The surface this antibody Fv covers is made of helical stretches, the loop between them and the end of the target chain, with a hydrophobic patch bordered by arginines and acidic side chains. The target is a phosphopantetheine attachment site from Saccharopolyspora, possibly one domain of a larger protein.

Target sequence: MRNETALHEIFRGLGVADEEIQADTRLQADLGLDSTEITALELELERRFGVRIDLWSAADFSVADLDVLIEGR

Starting Fv: VH: EVQLVQSGAEVKKPGESLKISCKGSGYTSNKQFIGWVRQMPGKGLEWMGDIQMLVNYIYYSEKFKVQVTISADKSISTAYLQWSSLKASDTAMYYCARGSEDVPYAYAYWGQGTLVTVSS VL: DIVMTQTPLSLSVTPGQPASISCRSSQSLYVEGEDKFLHWYLQKPGQSPQLLIYEVSNRYEGVPDRFSGSGSGTDFTLKISRVEAEDVGVYYCMQNLYGLPTFGQGTKVEIK

Predicted starting complex, target first:
């Protein structure tokens, strides 16, 4: 993943250890992030990468999906 | 070698529907968003929204989000822009555009444009 | 929306003379110590836009070195050191902070 180091830092801030994160790990189904934690993640992506991504827009995104969305922005 | 090829010019009447296409080829990856840009006659460029077809993530400019539908068919690398009911004010040139892996934050590639004319 | 304001809107230049186009954003485009969310395009008569400068100051492939970009925060400039006939067209700045692009109004460059 292109943004692995930055994403690991952000997830650690949410209480998610590096070992819990694989490319196919789902934000809600696997990590159990609730709406408050998803909002916090959205804000950290905006702060860190200057992107706004609506993580509730369609499906439960994987970490790899998130990396693709950040990379294309 | 990288190409965005858009569907041909359209002449329509108010109230008709329309779906135009943007087919991509020559990329090494489909990681980039395909953006849609409107240019009204004699006017500047306006960003309408974009789609990331691998993840099926669609985002609309506030101005356009209730006026058009953006979609894609990733099996043929094609993005679409669609109106359910055209207005005369939809008369414009419509471009699709995308970045590259080396230049991800700018539109390095542009389609040739699709002229849509809506008149009674 | 972040509003991009270009000046001048029209510019008539004697061949071989310099030209300068200003682009100002309604809010800072500086994020995490970087100014990278400002780009320049040229639309020649009858053509699609083409990328000139990306991320403030980087020339896209094939763009002559007479084109340069600079700026930071809210104020950005495109300079053409010596305008040639092939440079005629409309120049647009674009910001894409947050992945939500907006364009300036365009600057029409003509040869007088």
């Amino acid at each position: 993943m292109r943004n692995e180091t930055a994403l690991h830092e952000i997830f650690r801030g949410l209480g998610v250890a590096d070992e819990e994160i694989q490319a196919d790990t789902r934000l809600q189904a696997d990590l159990g992030l609730d709406s408050t934690e998803i909002t916090a993640l959205e804000l950290e992506l905006e702060r860190r990468f200057g992107v706004r991504i609506d993580l509730w827009s369609a499906a439960d995104f994987s970490v790899a999906d998130l990396d693709v969305l950040i990379e294309g922005r | 070698e990288v190409q965005l090829v858009q569907s041909g010019a359209e002449v329509k009447k108010p109230g008709e529907s329309l779906k135009i296409s943007c087919k991509g080829s020559g990329y090494t990856s489909n990681k980039q968003f395909i953006g849609w840009v409107r240019q009204m006659p004699g006017k500047g460029l306006e960003w309408m929204g974009d789609i990331q077809m691998l993840v099926n993530y669609i985002y609309y400019s506030e101005k356009f989000k209730v006026q058009v539908t953006i979609s894609a068919d990733k099996s043929i690398s094609t993005a679409y822009l669609q109106w359910s009911s055209l207005k005369a004010s939809d008369t414009a040139m419509y471009y699709c555009a995308r970045g590259s892996e080396d230049v991800p934050y700018a539109y390095a590639y542009w389609g040739q444009g699709t002229l849509v004319t809506v008149s009674s | 929306d972040i509003v991009m304001t270009q000046t001048p809107l029209s510019l008539s230049v004697t061949p071989g003379q310099p030209a300068s186009i200003s682009c100002r954003s309604s809010q800072s485009l500086y994020v995490e110590g970087e100014d990278k969310f400002l780009h320049w395009y040229l639309q020649k008569p009858g053509q699609s836009p083409q990328l000139l400068i990306y991320e403030v100051s980087n020339r896209y492939e094939g763009v002559p070195d007479r084109f340069s970009g600079s700026g930071s925060g809210t104020d950005f400039t495109l300079k053409i050191s010596r305008v040639e006939a092939e440079d005629v067209g409309v120049y647009y700045c674009m910001q894409n902070l947050y992945g939500l692009p907006t364009f300036g109004q365009g600057t029409k460059v003509e040869i007088k």

Every structure and binding outcome here is computed, and none comes from an experiment. Residues are numbered sequentially along each chain, not by an antibody scheme. Each mutant is made from and compared with the incumbent, the best design so far, and its edits are carried forward only if it takes that place.

What happens with heavy-chain Val55Thr + heavy-chain Tyr57Arg + light-chain Gly99Ala?

Result: The modelled interaction gets weaker. In the incumbent's CDR-H2, Val55 rests against target Phe61, Asp65, Val68 and Leu69, while Tyr57 lies on Ile53, Asp54 and Leu69 and hydrogen-bonds to the Asp54 backbone. In CDR-L3, the Gly99 backbone bonds to target Arg73. The mutant cannot be placed reliably. More polar side chains may suit the hydrophobic patch poorly, but no single edit can be blamed.

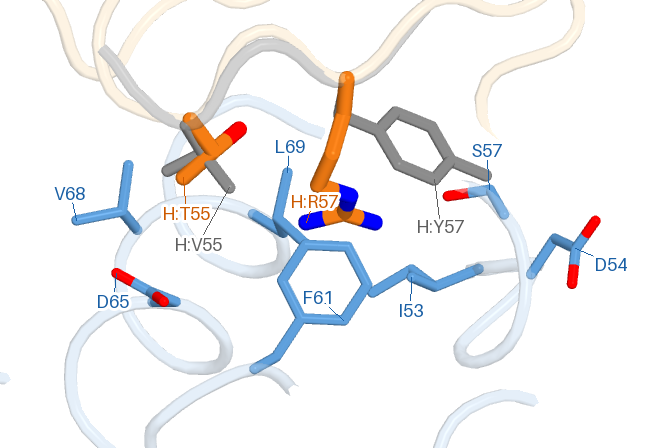
Heavy-chain Val55Thr + Tyr57Arg are laid onto the incumbent's pose near target Ile53, Asp54, Phe61 and Leu69, with old side chains gray, new ones orange and target residues blue. In every panel, a dashed line is a polar contact in that particular model; the discussion ignores those that don't recur across predictions.

How does heavy-chain Gln52Asn fare?

Result: The predicted interaction becomes far weaker. Gln52, in CDR-H2, reaches target Val68 and Leu69. Asparagine keeps the amide but is one carbon shorter, so it may fill that space less well in this setting. The mutant's pose is too uncertain to confirm this.

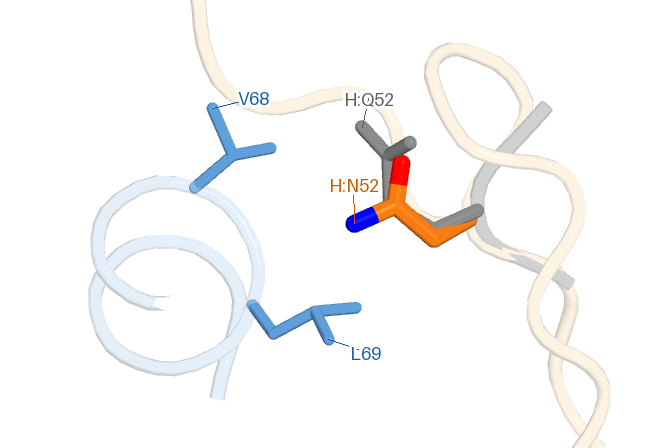
Heavy-chain Gln52Asn is overlaid on the incumbent's pose beside target Val68 and Leu69.

What comes of heavy-chain Asn30Thr + Gln32Leu + Pro104Lys?

Result: Modelled binding holds about steady, and the incumbent stays. In CDR-H1, position 30 has no lasting target contact either way, while Leu32 settles against target Gly72, which glutamine only grazes. In CDR-H3, Pro104 skims target Glu71 and Gly72, whereas lysine brings a positive charge near target Arg2. Elsewhere, light-chain Leu100 gains contact with target Arg52, and heavy-chain Gln52 loses target Val68. Gains and costs may cancel.

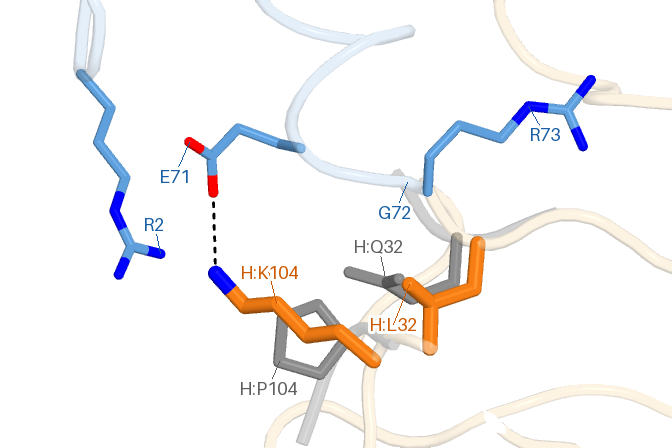
Heavy-chain Gln32Leu + Pro104Lys are shown with target Arg2, Glu71, Gly72 and Arg73.

What does light-chain Val31Ile do?

Result: The computed interaction is essentially unchanged, so valine stays. This CDR-L1 residue brushes target Arg47 and Gly50 as valine, and Glu46 and Gly50 as isoleucine. The extra carbon seems to find nothing firm to rest on.

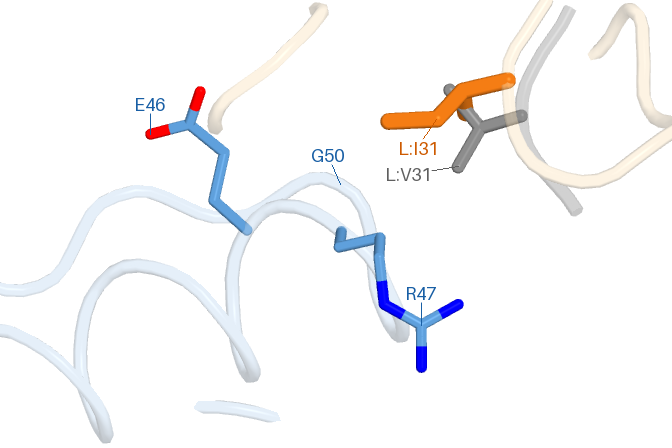
Light-chain Val31Ile is shown near target Glu46, Arg47 and Gly50.

What about heavy-chain Lys31Leu + heavy-chain Tyr105Leu + light-chain Glu32Asp?

Result: Together they weaken the modelled interaction. In the incumbent, heavy-chain Lys31 forms a salt bridge with target Glu71, and heavy-chain Tyr105 lies against target Arg73. Light-chain Glu32 pairs with target Arg47 and leans on Arg48. Leucine cannot make a salt bridge or offer a ring face, and aspartate has less reach than glutamate. Any of these could matter, as the mutant has no dependable pose.

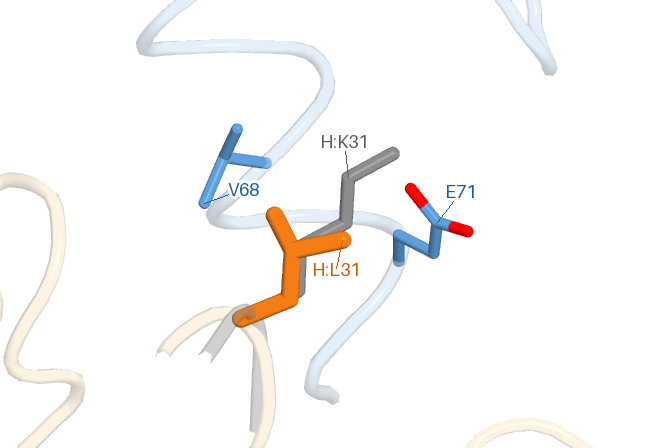
Heavy-chain Lys31Leu is laid onto the incumbent's pose near target Val68 and Glu71.

How does the design respond to heavy-chain Gln32Tyr?

Result: Predicted binding is weaker. Gln32 only skims target Gly72, and where the mutant sits is unclear. Since leucine is tolerated here alongside other edits, the trouble may be tyrosine's large, rigid ring more than the loss of the amide.

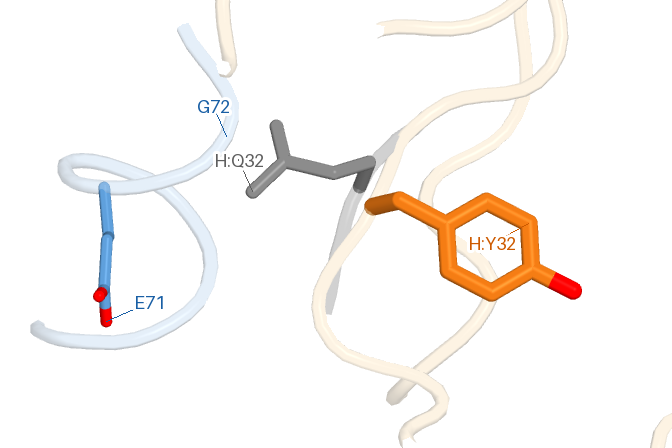
Heavy-chain Gln32Tyr is overlaid on the incumbent's pose by target Glu71 and Gly72.

What is the effect of heavy-chain Phe33Tyr?

Result: The modelled interaction weakens. Phe33, in CDR-H1, sits against target Leu69, Gly72 and Arg73. Tyrosine adds only a hydroxyl, which may lack room or a hydrogen-bond partner there, though the mutant yields no trustworthy structure to check.

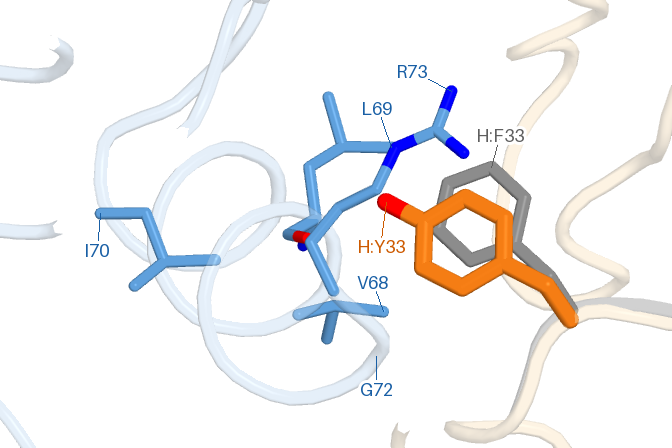
Heavy-chain Phe33Tyr is laid onto the incumbent's pose among target Leu69, Gly72 and Arg73.

What happens with heavy-chain Gln32Tyr + heavy-chain Glu101Asp + light-chain Leu100Pro?

Result: The computed interaction gets much weaker. Beforehand, heavy-chain Gln32 grazes target Gly72, light-chain Leu100 grazes target Arg52, and heavy-chain Glu101 has no consistent partner. The new contacts cannot be read reliably. Gln32Tyr is unfavorable alone, and proline might also distort CDR-L3 next to its backbone hydrogen bonds with the target, but each edit's share is unknown.

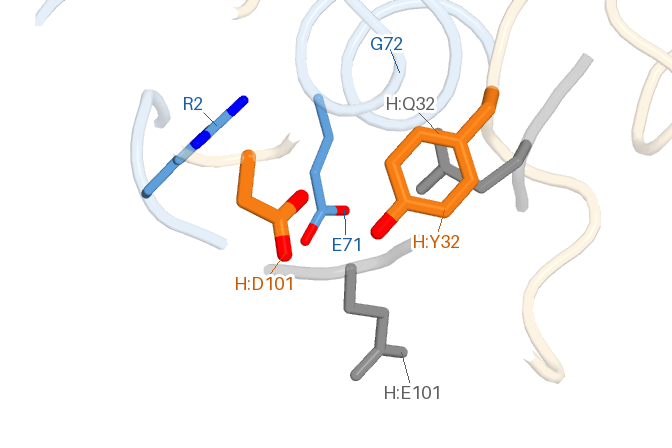
Heavy-chain Gln32Tyr + Glu101Asp are shown with target Arg2, Glu71 and Gly72.

How does heavy-chain Lys31Pro fare?

Result: It makes the modelled interaction weaker. Proline cannot keep lysine's salt bridge to target Glu71, and it restricts the CDR-H1 backbone. With the mutant's placement uncertain, either charge or loop shape could be responsible.

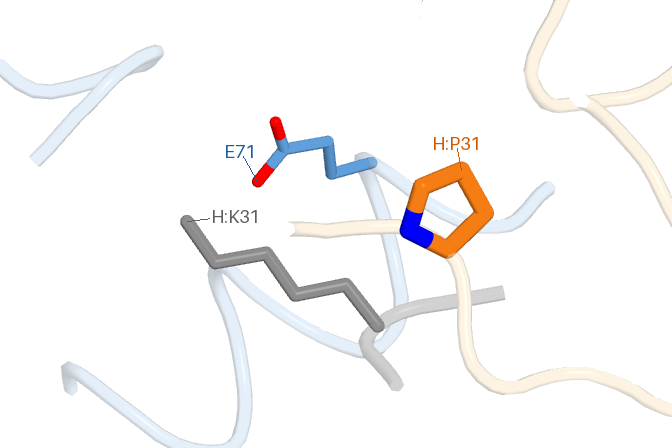
Heavy-chain Lys31Pro is overlaid on the incumbent's pose beside target Glu71.

What does heavy-chain Tyr105Arg do?

Result: The modelled interaction gets stronger, and this mutant becomes the incumbent. Like tyrosine, the CDR-H3 arginine lies against target Arg73, but it also hydrogen-bonds to that residue's backbone. Although the side chains share a charge, Arg73 ends the target sequence, and its backbone oxygens may welcome a long, positive donor.

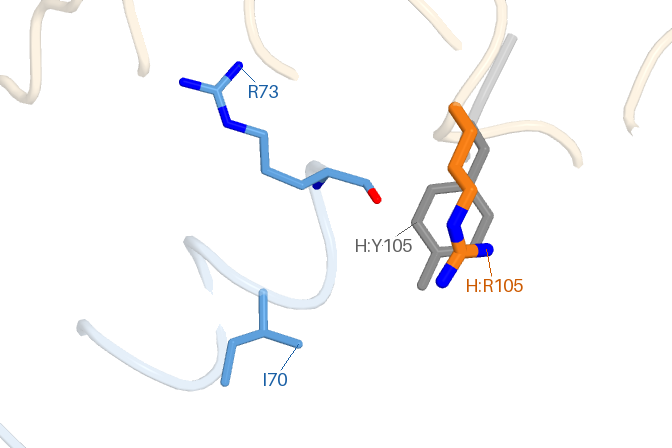
Heavy-chain Tyr105Arg is shown with target Ile70 and Arg73.

What comes of heavy-chain Ala108Val?

Result: Predicted binding stays about level, and the edit is not kept. Neither side chain at this CDR-H3 position is in regular contact with the target, which probably explains why the added bulk matters little.

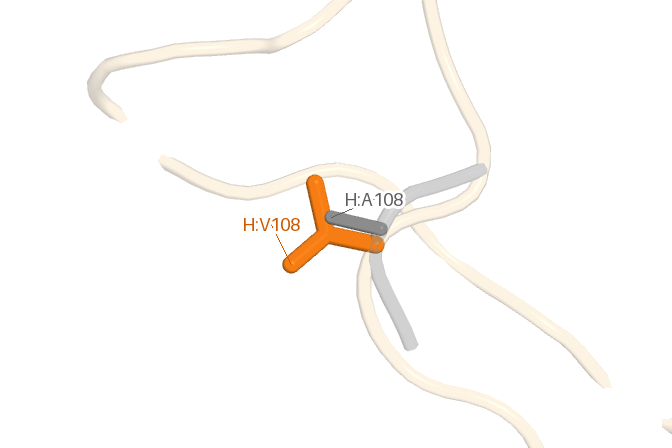
Heavy-chain Ala108Val is shown, with no target residue near enough to draw.

What about heavy-chain Arg105Tyr + light-chain Gly33Asn + light-chain Leu100Pro?

Result: A far weaker interaction is predicted. The heavy-chain edit removes the arginine that bonds to the target Arg73 backbone, undoing a gain. In the incumbent's light chain, Gly33 has no stable target contact and Leu100 just reaches target Arg52. The mutant's pose is unresolved. Leu100Pro again accompanies a large loss, which casts suspicion on proline without isolating it.

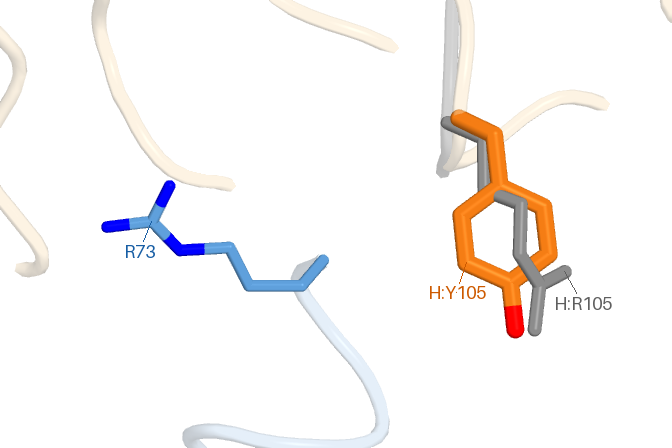
Heavy-chain Arg105Tyr is shown beside target Arg73.

How does the design respond to heavy-chain Pro104Arg?

Result: The modelled interaction is about as strong as before, so proline stays. Proline lightly touches target Glu71, Gly72 and Arg73, whereas arginine rests on Glu71 and hydrogen-bonds to its backbone. Meanwhile, heavy-chain Arg105 loses its bond to the target Arg73 backbone, so the edit looks like an even trade.

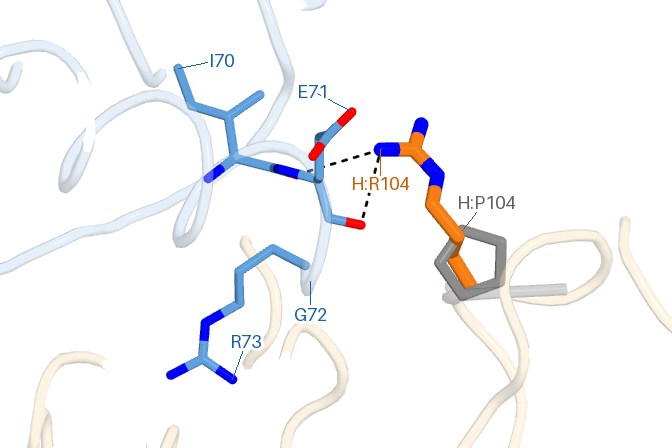
Heavy-chain Pro104Arg is shown with target Glu71, Gly72 and Arg73.

What is the effect of heavy-chain Phe33Met?

Result: Computed binding weakens. Methionine keeps contact with target Gly72 and Arg73 but loses Leu69, and the bond from heavy-chain Arg105 to the target backbone also goes. As tyrosine fares poorly too, this site appears to prefer a flat, wholly nonpolar ring.

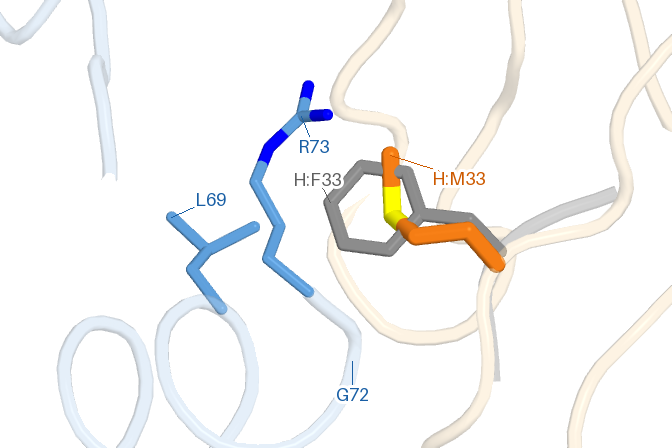
Heavy-chain Phe33Met is shown against target Leu69, Gly72 and Arg73.

What happens with light-chain Tyr30Val?

Result: The predicted interaction strengthens, making this mutant the incumbent. Neither residue at this CDR-L1 position holds a contact with the target, and heavy-chain Arg105 even loses its hydrogen bond to target Arg73. The contacts do not explain the gain, and that bond alone is evidently a poor guide to the outcome.

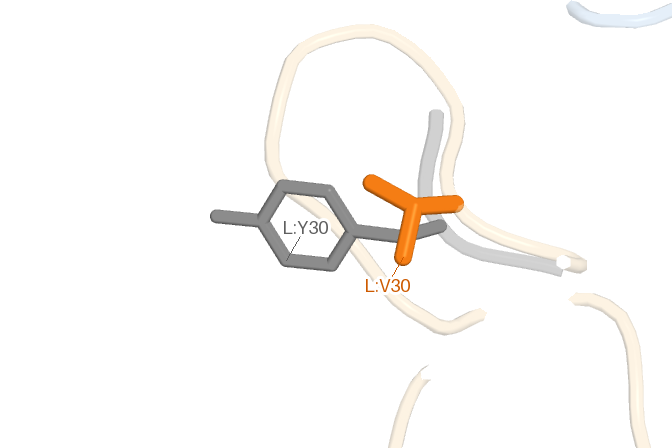
Light-chain Tyr30Val is shown, with no target residue close enough to include.

How does light-chain Asn96Asp fare?

Result: The modelled interaction gets weaker, and asparagine stays. This CDR-L3 position has no persistent target contact in either form, and heavy-chain Pro104 actually gains contact with target Arg73. The new negative charge may be unwelcome within the Fv, but the contacts offer no explanation.

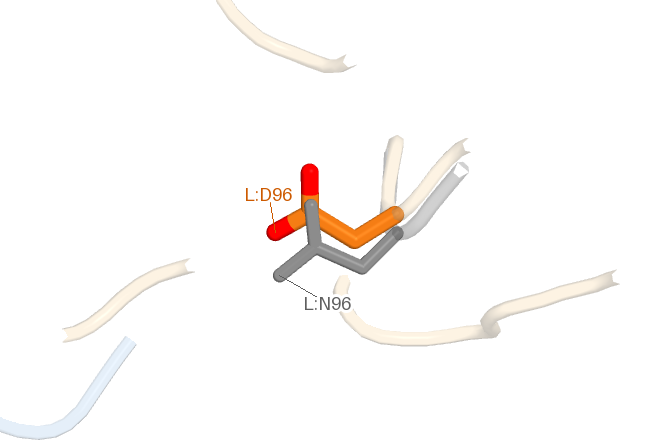
Light-chain Asn96Asp is shown, with the target too distant to draw.

What comes of heavy-chain Gln52Asn + Leu54Glu + Ala108Val?

Result: The modelled interaction grows stronger, and the mutant takes over as incumbent. In CDR-H2, Asn52 keeps target Leu69 but gives up Val68. Glu54 now rests on that valine, whereas Leu54 has no regular contact, and position 108 still has none.

Elsewhere in the heavy chain, Pro104 settles on target Glu71, and Arg105 regains its packing and hydrogen bond with target Arg73. Lys31 loses its salt bridge to target Glu71, while Glu101 is no longer near that like charge. Light-chain Leu100 loses contact with target Arg52.

On earlier incumbents, Gln52Asn alone is strongly unfavorable and Ala108Val is neutral. Glu54 may therefore cover what the shorter asparagine leaves open, but it is not tested alone and the background has also changed.

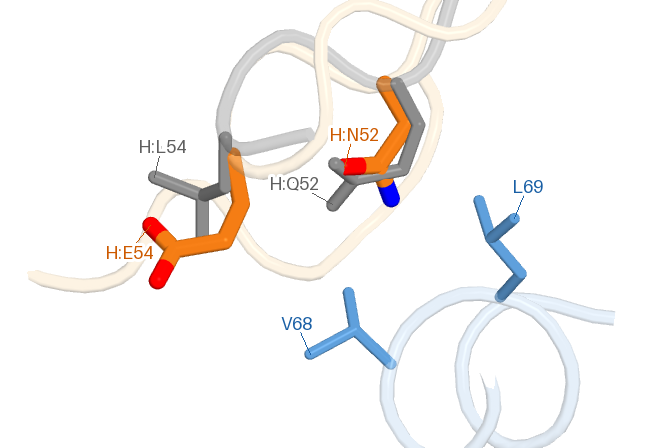
Heavy-chain Gln52Asn + Leu54Glu are shown with target Val68 and Leu69.

Which design is best overall?

The last incumbent is, with a predicted interaction far stronger than that of the starting Fv and a confidently modelled interface. It carries heavy-chain Gln52Asn + Leu54Glu + Tyr105Arg + Ala108Val and light-chain Tyr30Val.

Final Fv: VH: EVQLVQSGAEVKKPGESLKISCKGSGYTSNKQFIGWVRQMPGKGLEWMGDINMEVNYIYYSEKFKVQVTISADKSISTAYLQWSSLKASDTAMYYCARGSEDVPRAYVYWGQGTLVTVSS VL: DIVMTQTPLSLSVTPGQPASISCRSSQSLVVEGEDKFLHWYLQKPGQSPQLLIYEVSNRYEGVPDRFSGSGSGTDFTLKISRVEAEDVGVYYCMQNLYGLPTFGQGTKVEIK

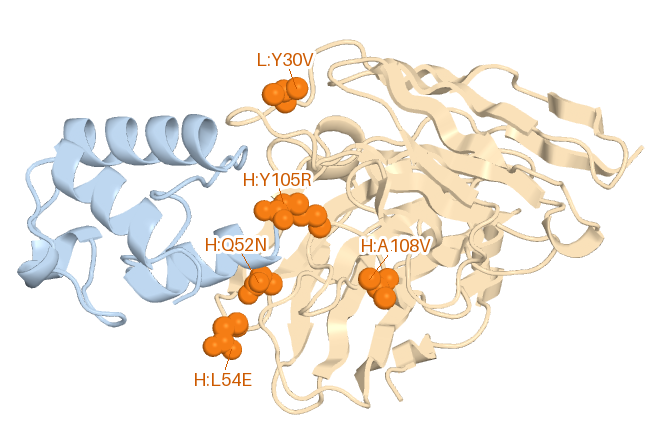
The whole final complex is shown with the target pale blue, the binder pale orange and side chains that differ from the start as orange spheres.

What does this target want from a binder?

The predictions favor nonpolar cover for target Ile53, Phe61, Val68 and Leu69, supplied by heavy-chain Phe33, Val55 and Tyr57, with Asn52 and Glu54 together alongside. Around target Arg73, they favor arginine over tyrosine at heavy-chain 105, accompanied by a salt bridge from heavy-chain Asp50 and a backbone hydrogen bond from light-chain Gly99.

In the best model, tyrosines hold the target's loop: light-chain Tyr98 pairs backbone to backbone with target Gly50 and Arg52, while heavy-chain Tyr57 and Tyr59 bond to the target backbone at Asp54 and Arg52, respectively. Glutamates meet the bordering arginines, light-chain Glu32 pairing with target Arg47 and heavy-chain Glu101 with target Arg2. Valine is preferred to tyrosine at light-chain 30, for no visible reason.

The predictions disfavor proline at heavy-chain 31, tyrosine at 32, and tyrosine or methionine at 33, as well as shortening heavy-chain Gln52 on its own and placing aspartate at light-chain 96. More polar residues at heavy-chain 55 and 57 and proline at light-chain 100 also look risky, though that evidence comes only from combined edits.